Mutations in an antibody Fv directed at ribosomal RNA large subunit methyltransferase H

The target, from Bacillota: MKFKVFAVGDKIEKFYLEAIKEYEKRLSRYCDIKLIHIKKEEQLQSKLRSNSFVIAVSTTEQPISSEDLASKIDNWALTGSSDVSIVIGGNDFPHHDIVTLSQMEMDVGLKTTILFEQVYRAYRIINNHPYHK

The starting Fv: VH: EVQLQESGPSLVKPSQTLSLTCSVTGDSISSGGWSWIRKFPGNKLEYMGYISSTGRTRYHPSLKSRISITRDTSKNQYYLQLNSVTTEDTATYYCAREAVAYWGQGTSVTVSS VL: DIVLTQSPATLSVTPGDSVSLSCRASQSIHMYLHWYQQKSHESPRLLIKYANMLMSGIPSRFSGSGSGTDFTLSINSVETEDFGMYFCQQTNKTPFTFGGGTKLEIK

Co-folded model of the target and the binder:
Amino acid sequence: MKFKVFAVGDKIEKFYLEAIKEYEKRLSRYCDIKLIHIKKEEQLQSKLRSNSFVIAVSTTEQPISSEDLASKIDNWALTGSSDVSIVIGGNDFPHHDIVTLSQMEMDVGLKTTILFEQVYRAYRIINNHPYHK
Amino acid sequence: EVQLQESGPSLVKPSQTLSLTCSVTGDSISSGGWSWIRKFPGNKLEYMGYISSTGRTRYHPSLKSRISITRDTSKNQYYLQLNSVTTEDTATYYCAREAVAYWGQGTSVTVSS
Amino acid sequence: DIVLTQSPATLSVTPGDSVSLSCRASQSIHMYLHWYQQKSHESPRLLIKYANMLMSGIPSRFSGSGSGTDFTLSINSVETEDFGMYFCQQTNKTPFTFGGGTKLEIK
Repeated sequence: MKFKVFAVGDKIEKFYLEAIKEYEKRLSRYCDIKLIHIKKEEQLQSKLRSNSFVIAVSTTEQPISSEDLASKIDNWALTGSSDVSIVIGGNDFPHHDIVTLSQMEMDVGLKTTILFEQVYRAYRIINNHPYHK
Repeated sequence: EVQLQESGPSLVKPSQTLSLTCSVTGDSISSGGWSWIRKFPGNKLEYMGYISSTGRTRYHPSLKSRISITRDTSKNQYYLQLNSVTTEDTATYYCAREAVAYWGQGTSVTVSS
Repeated sequence: DIVLTQSPATLSVTPGDSVSLSCRASQSIHMYLHWYQQKSHESPRLLIKYANMLMSGIPSRFSGSGSGTDFTLSINSVETEDFGMYFCQQTNKTPFTFGGGTKLEIK
């Protein structure tokens, strides 16, 4: 599995980047995941490959549980979607599914940090490794 | 290019075990996941199960008690075993890369006395 | 289990006609719907992934649309090589399931 996490916003604070890097390191045993920072939304279209599988992170749907996110990730692996784009902070772009982590508005850096932690938690659930309670 | 080739018996007696092999060329079976799918007479398709790149398996609930999917990474092959077959297991069996991607040519299996 | 209902069961057309094939799901599968073509004596070929993603090497006359429960495969100006069986598949929830198929045949 490869994840491209597009974080759309002017700035990501250093302490969020440090947290994201830690989860990226822990995730390296399960998947290839990377953060792509997009300062302006108009640049997003050129960075999203046409004909790619795109997930939007939004505040508009019911929040997903950690168990349901793990199930989604596992099903993406089973369906040959070895390259998944996840977009945080964009407003108007093509996507195939929506995931709501929280209905609360948050800084893009915090929301991105939560996503990385939840992807790590999902892989702990999928593999029956200690972490999730 | 990835190529998948099914092999095994074309005739199996009821109550026996059906054993099929999928030989993979053009890619390592450790790099992705691999599926078995069957097509019954009358064009009904059934997704049977999957083995992941790490060796983790997932099976159709109706088959869980009698199906086994295993692999041999040194031979670049993965296998289907279906125990206690009946005439209702007569089908064309396909191996496939992932659940939706590339399918093999299929092998016809008849279960009959 | 999620049931996929394809209609019509058989569609008879003349080459050059434009056609639409329907797949309906028993519950929402969002966009986790895939389309296959199977010609006589061949293995299934993936045409469209995730409702609308045309696979590499598939002619642009094929397109897919829909989300939720109602999905359509469209073929603009059918060619003689397009005749055969068409299946939809869902991968929203296990067990993954297929539709019963639509036979596209020459009139």

The site centred on the target's helical stretch D74–T79, together with loop residues N51–F53, G80, S81 and H96 and the strand residue D97. Antibody residues are marked VH or VL and numbered sequentially along each chain; all others belong to the target. Structures and outcomes alike were computed, not measured. Each trial was built on, and compared with, the best design so far, called the parent.

1. VH Y50R, R56Q and E98A with VL F96W greatly weakened predicted affinity. In the parent, VH Y50 (CDR-H2) lay against target L78, VH R56 formed a salt bridge with D74, VH E98 (CDR-H3) met G80, and VL F96 (CDR-L3) covered N75 and L78. The variant could not be placed reliably, but removing an ion pair and setting a charge beside a leucine were both plausible costs.

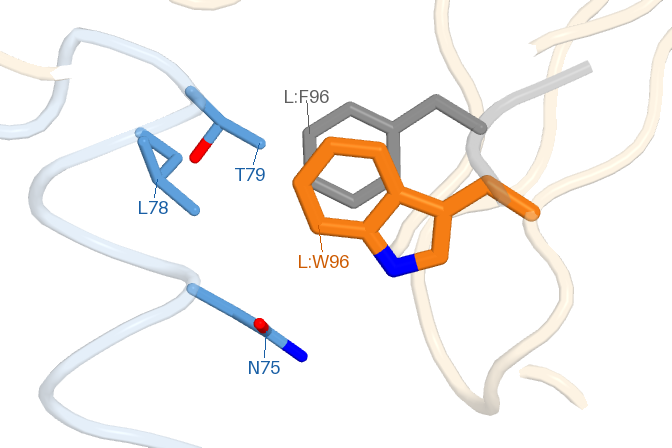
VL F96W beside target N75, L78 and T79, with the old side chain in gray, the new in orange and the target in blue. In every panel, a dashed line is a polar contact in that particular model; some don't hold up in repeat predictions, and the text doesn't count them.

2. With VH G33F and E98N and VL M53I, predicted binding went up. The new phenyl ring in CDR-H1 reached target A77 and L78, nonpolar side chains that glycine had left untouched, and probably contributed. VH N98 still met G80, and VL I53 (CDR-L2) kept N51, F53 and H96 while releasing S52. VH R58 lost its salt bridge to D74, and the backbone hydrogen bond to N75 passed from VL N92 to VL T91. The variant became the parent.

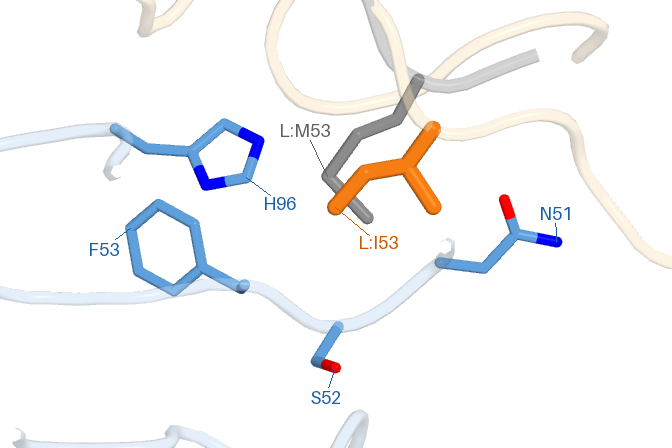
VL M53I with target N51, S52, F53 and H96.

3. VH R58Y with VL N92L was expected to improve binding. Neither residue at VH 58 (CDR-H2) engaged the target, and both at VL 92 (CDR-L3) only grazed N75, so their own contacts did not explain the gain. Elsewhere, framework residue VL K49 gained a hydrogen bond to the G80 backbone, and VL Y50 met H96. Both mutations were carried forward.

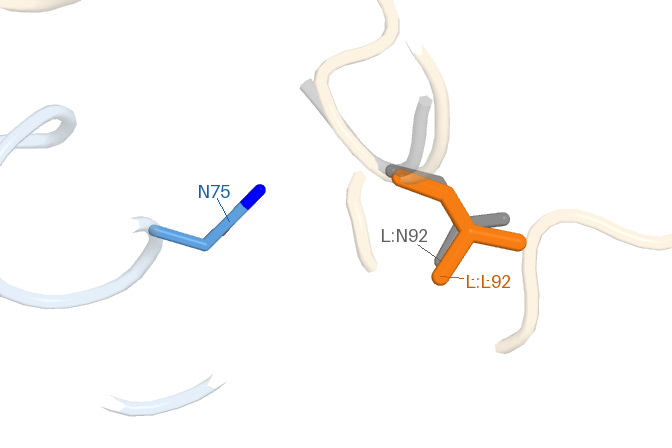
VL N92L next to target N75.

4. The VL H30Y, Y32F and N52D variant was modelled as binding far less tightly than the parent. In CDR-L1, VL H30 had hydrogen-bonded to target D97 and VL Y32 to W76 and D97. The new tyrosine made no lasting contact, and phenylalanine, lacking a hydroxyl, could only rest against W76 and D97. VL D52 kept the bond to H96, which suggested that the main cost lay around D97.

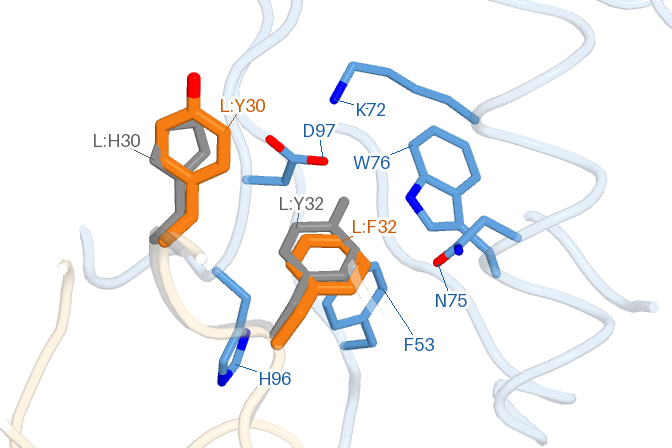
VL Y32F and H30Y with target F53, W76, H96 and D97.

5. The predicted affinity of VH R56I with VL Y32R and Y50R came out far behind the parent's. Isoleucine could not pair with target D74. The two tyrosines had each combined ring contact on F53 with hydrogen bonds, VL Y32 to W76 and D97 and VL Y50 (CDR-L2) to T79 and S81. Flexible, charged arginines were probably poor substitutes, although no dependable binding mode emerged.

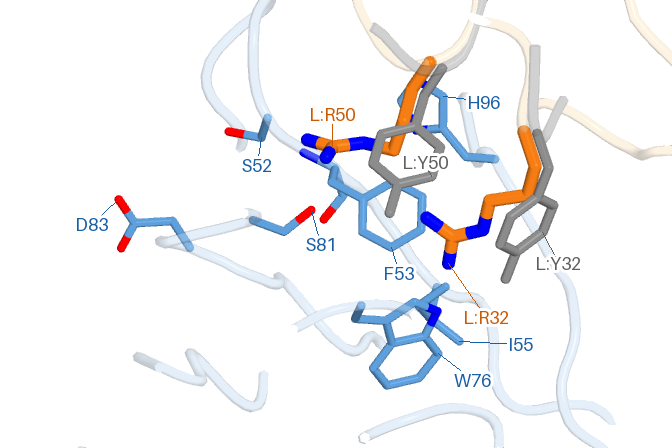
VL Y32R and Y50R, laid onto the parent's pose, near target F53, W76, S81 and H96.

6. For VH Y50N with VL Y50F and T91Y, computed affinity decreased sharply. The mutations removed the ring against target L78 and the hydroxyl bonded to T79 and S81, and put a bulky ring in CDR-L3 where threonine had fitted against T79. The variant's placement was too uncertain to separate these effects.

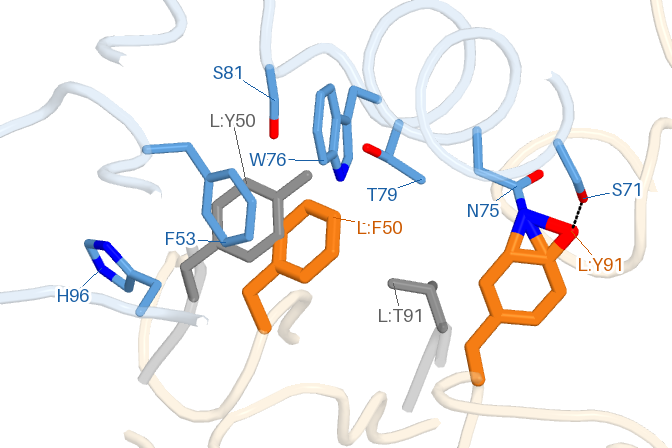
VL Y50F and T91Y with target F53, N75, T79 and S81.

7. VH T54N and R56K with VL Y50W and T91V weakened predicted affinity. VH K56 preserved the salt bridge to target D74, VL V91 kept threonine's contacts, and VH N54 (CDR-H2) stayed peripheral. VL W50 covered F53, T79, S81 and H96 but lost tyrosine's hydrogen bonds. That was the likeliest cost, and new contacts from VL H34 and F96 to T79 did not offset it.

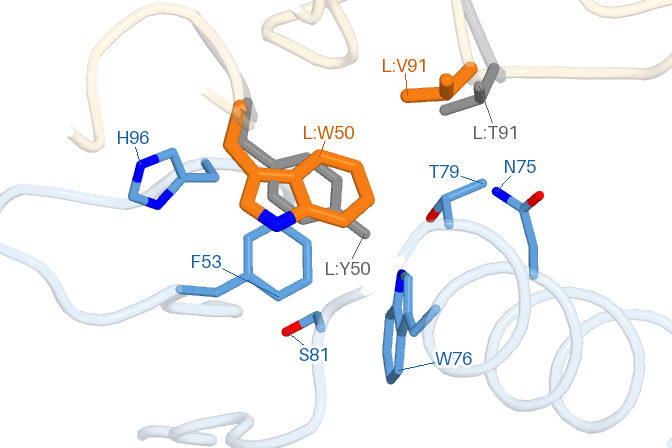
VL Y50W and T91V with target F53, N75, T79, S81 and H96.

8. With VH Y50F and VL Y50I, predicted binding went down. The VH ring still lay against target L78 without its hydroxyl. VL I50 retained nonpolar contact with F53 and H96 but could not hydrogen-bond to T79 or S81, again pointing to the VL tyrosine's hydroxyl.

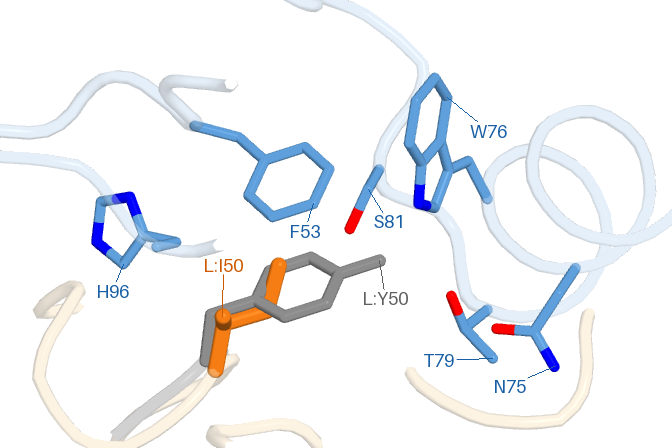
VL Y50I with target F53, T79, S81 and H96.

9. VH Y50W and T54V with VL Y50N and F96P were expected to compromise binding severely. VH W50 still reached target L78, but VL P96 did not, and VH V54 made no contact. The short VL N50 kept only F53, which VL I53 no longer touched. The whole Fv shifted, perhaps because two supporting rings had gone at once.

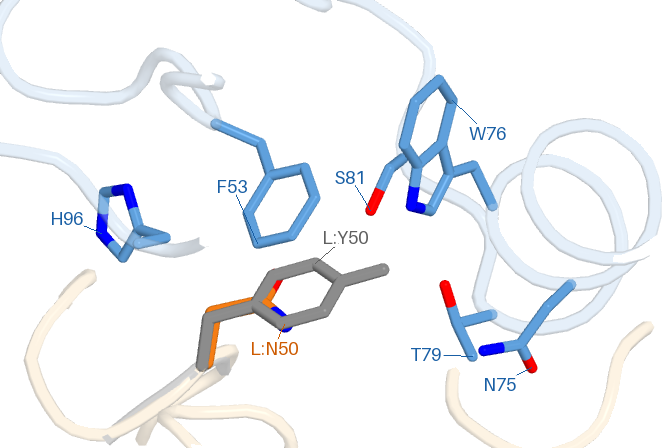
VL Y50N with target F53, T79, S81 and H96.

10. The variant carrying VH T54N and A101D with VL T91V and T94L was modelled as binding more tightly than the parent. VL L94 (CDR-L3) reached target L78, a leucine-to-leucine contact where threonine had made none. VL V91 kept its backbone bond to N75 and its contact with T79, while VL H34 and Y50 gained hydrogen bonds to the T79 backbone. VH N54 merely brushed I126, and VH D101 (CDR-H3) made no contact. All four mutations were carried forward. Two had appeared in trial 7, suggesting that its loss came from VL Y50W or VH R56K.

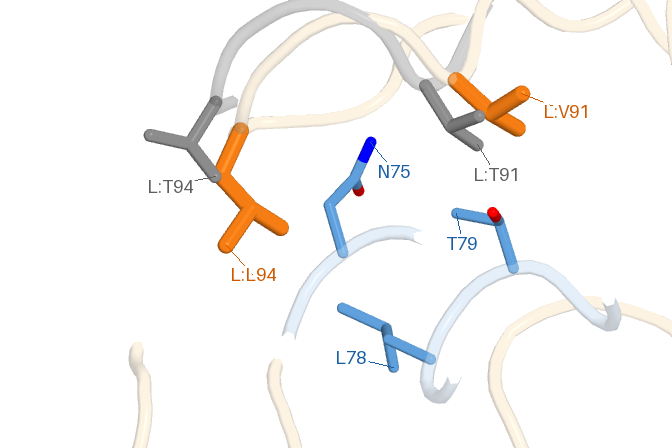
VL T91V and T94L with target N75, L78 and T79.

11. The predicted affinity of VH I29V, S53P and V100G came out about even with the parent's. VH 29 (CDR-H1) and 53 (CDR-H2) were out of contact before and after. Glycine in CDR-H3 gave up valine's contact with target T79, but VH A99 and VL H34 now lay against that residue, possibly compensating, although VL H34 lost its hydrogen bond. The parent was retained.

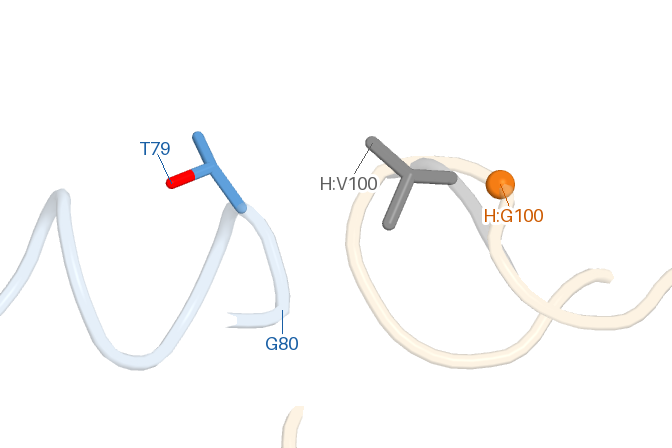
VH V100G near target T79 and G80.

12. For VL N52K, L92V and F96W, computed affinity decreased steeply. Lysine in CDR-L2 lost asparagine's hydrogen bond to target H96, while VL V92 remained marginal. VL W96 added a bond to N75, but the contacts of VL L94 with L78, VH V100 with T79 and VL I53 with F53 disappeared. The larger ring may have crowded its neighbours.

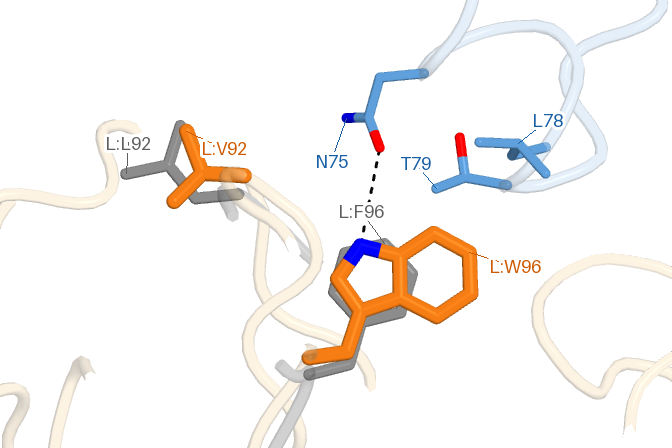
VL F96W and L92V with target N75, L78 and T79.

13. VH F33Y with VL M55E left predicted affinity about as it was. Tyrosine kept the ring against target A77 and L78 and added a hydrogen bond to D74, while VH V100 lost touch with T79. VL 55 (CDR-L2) made no contact in either form. The extra bond brought no evident net gain, and the parent was retained.

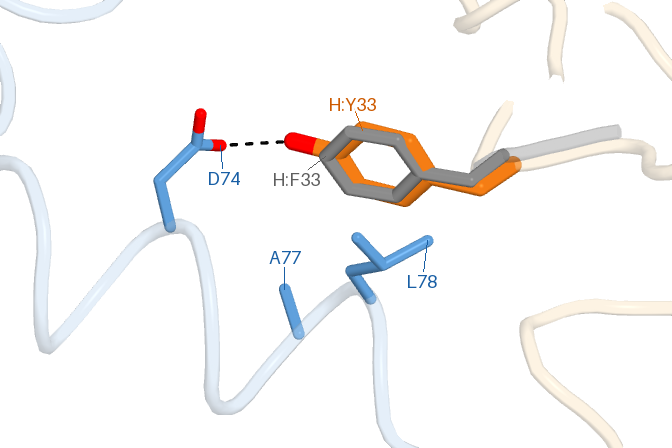
VH F33Y with target D74, A77 and L78.

14. With VH F33V and V100P and VL I53N, predicted binding went down markedly. Valine still met target L78 but fell short of A77, and proline lost T79. The polar VL N53 left F53 and only skimmed the neighbouring residues, and VL Y50 lost its bond to the T79 backbone. Nonpolar contact had thinned on both chains, which probably accounted for the decline.

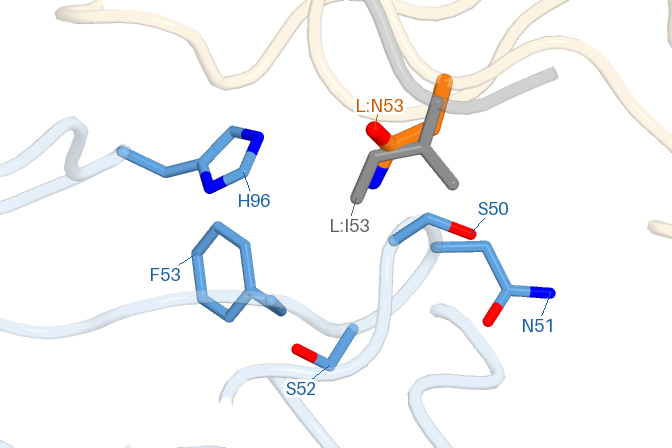
VL I53N with target N51, S52, F53 and H96.

15. VH F33M with VL M31T and Y50N was expected to compromise binding badly. Methionine reached target L78 but not A77. VL N50 kept F53 and a hydrogen bond to S81 but lost all contact with T79. A new bond from VL T31 (CDR-L1) to the H96 backbone apparently could not make up for the two rings.

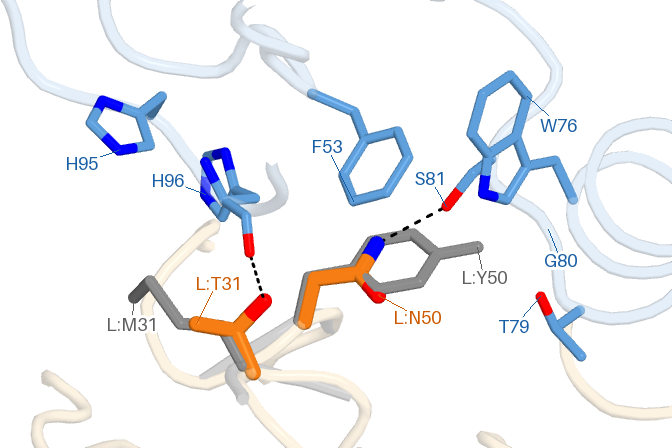
VL Y50N and M31T with target F53, T79, S81 and H96.

16. The VH F33I, VL Y50H and VL I53M variant was modelled as binding far less tightly than the parent. Isoleucine likewise missed target A77. Histidine, though aromatic and polar, is shorter than tyrosine, and it bonded to S81 without engaging T79. VL M53 recovered its original contacts, including S52, so the other two mutations were the likelier causes.

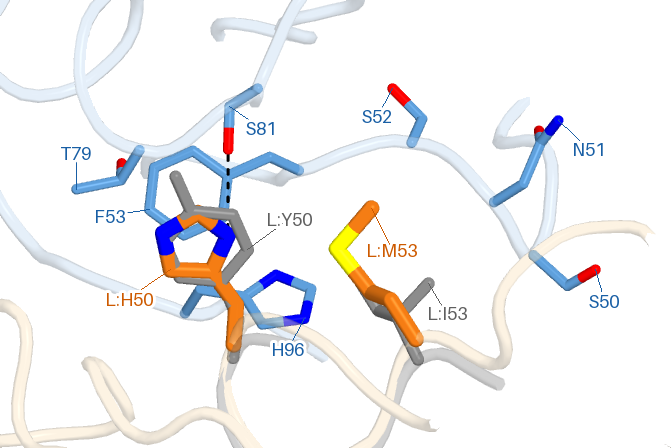
VL Y50H and I53M with target S52, F53, T79, S81 and H96.

The best design was that of trial 10, with a confidently modelled interface and a predicted affinity far above that of the starting Fv. It carried VH G33F, T54N, R58Y, E98N and A101D, and VL M53I, T91V, N92L and T94L.

Its sequence: VH: EVQLQESGPSLVKPSQTLSLTCSVTGDSISSGFWSWIRKFPGNKLEYMGYISSNGRTYYHPSLKSRISITRDTSKNQYYLQLNSVTTEDTATYYCARNAVDYWGQGTSVTVSS VL: DIVLTQSPATLSVTPGDSVSLSCRASQSIHMYLHWYQQKSHESPRLLIKYANILMSGIPSRFSGSGSGTDFTLSINSVETEDFGMYFCQQVLKLPFTFGGGTKLEIK

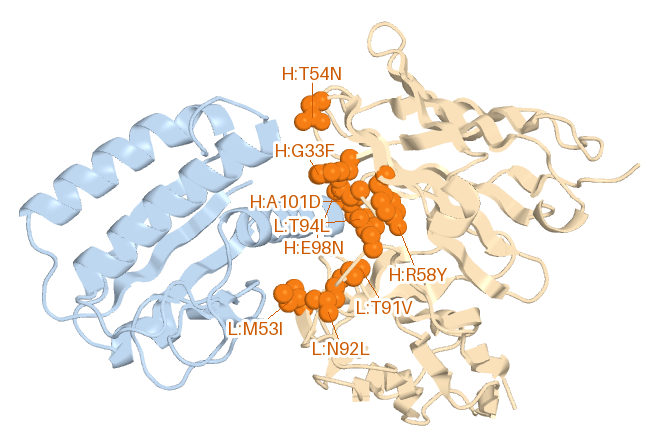
The final complex, with the target in pale blue, the Fv in pale orange and side chains that differ from the start as orange spheres.

Because mutations came in groups, the preferences of single positions remained inferences. The predictions favoured a nonpolar enclosure for target L78, built from phenylalanine or tyrosine at VH 33, tyrosine at VH 50, leucine at VL 94 and phenylalanine at VL 96. Around it, they favoured VH R56 against D74, a compact residue at VL 91 beside T79, and hydrogen bonds to the target backbone from VH A99, VL H34 and VL K49.

At target F53 they favoured a nonpolar VL 53 and two tyrosines, with VL Y32 bonding to W76 and D97 and VL Y50 to T79 and S81; nearby, VL N52 bonded to H96. Every variant that replaced either tyrosine fell behind. The predictions also argued against nonaromatic residues at VH 33, tryptophan or proline at VL 96, and any new hydrogen bond bought at the expense of the existing fit.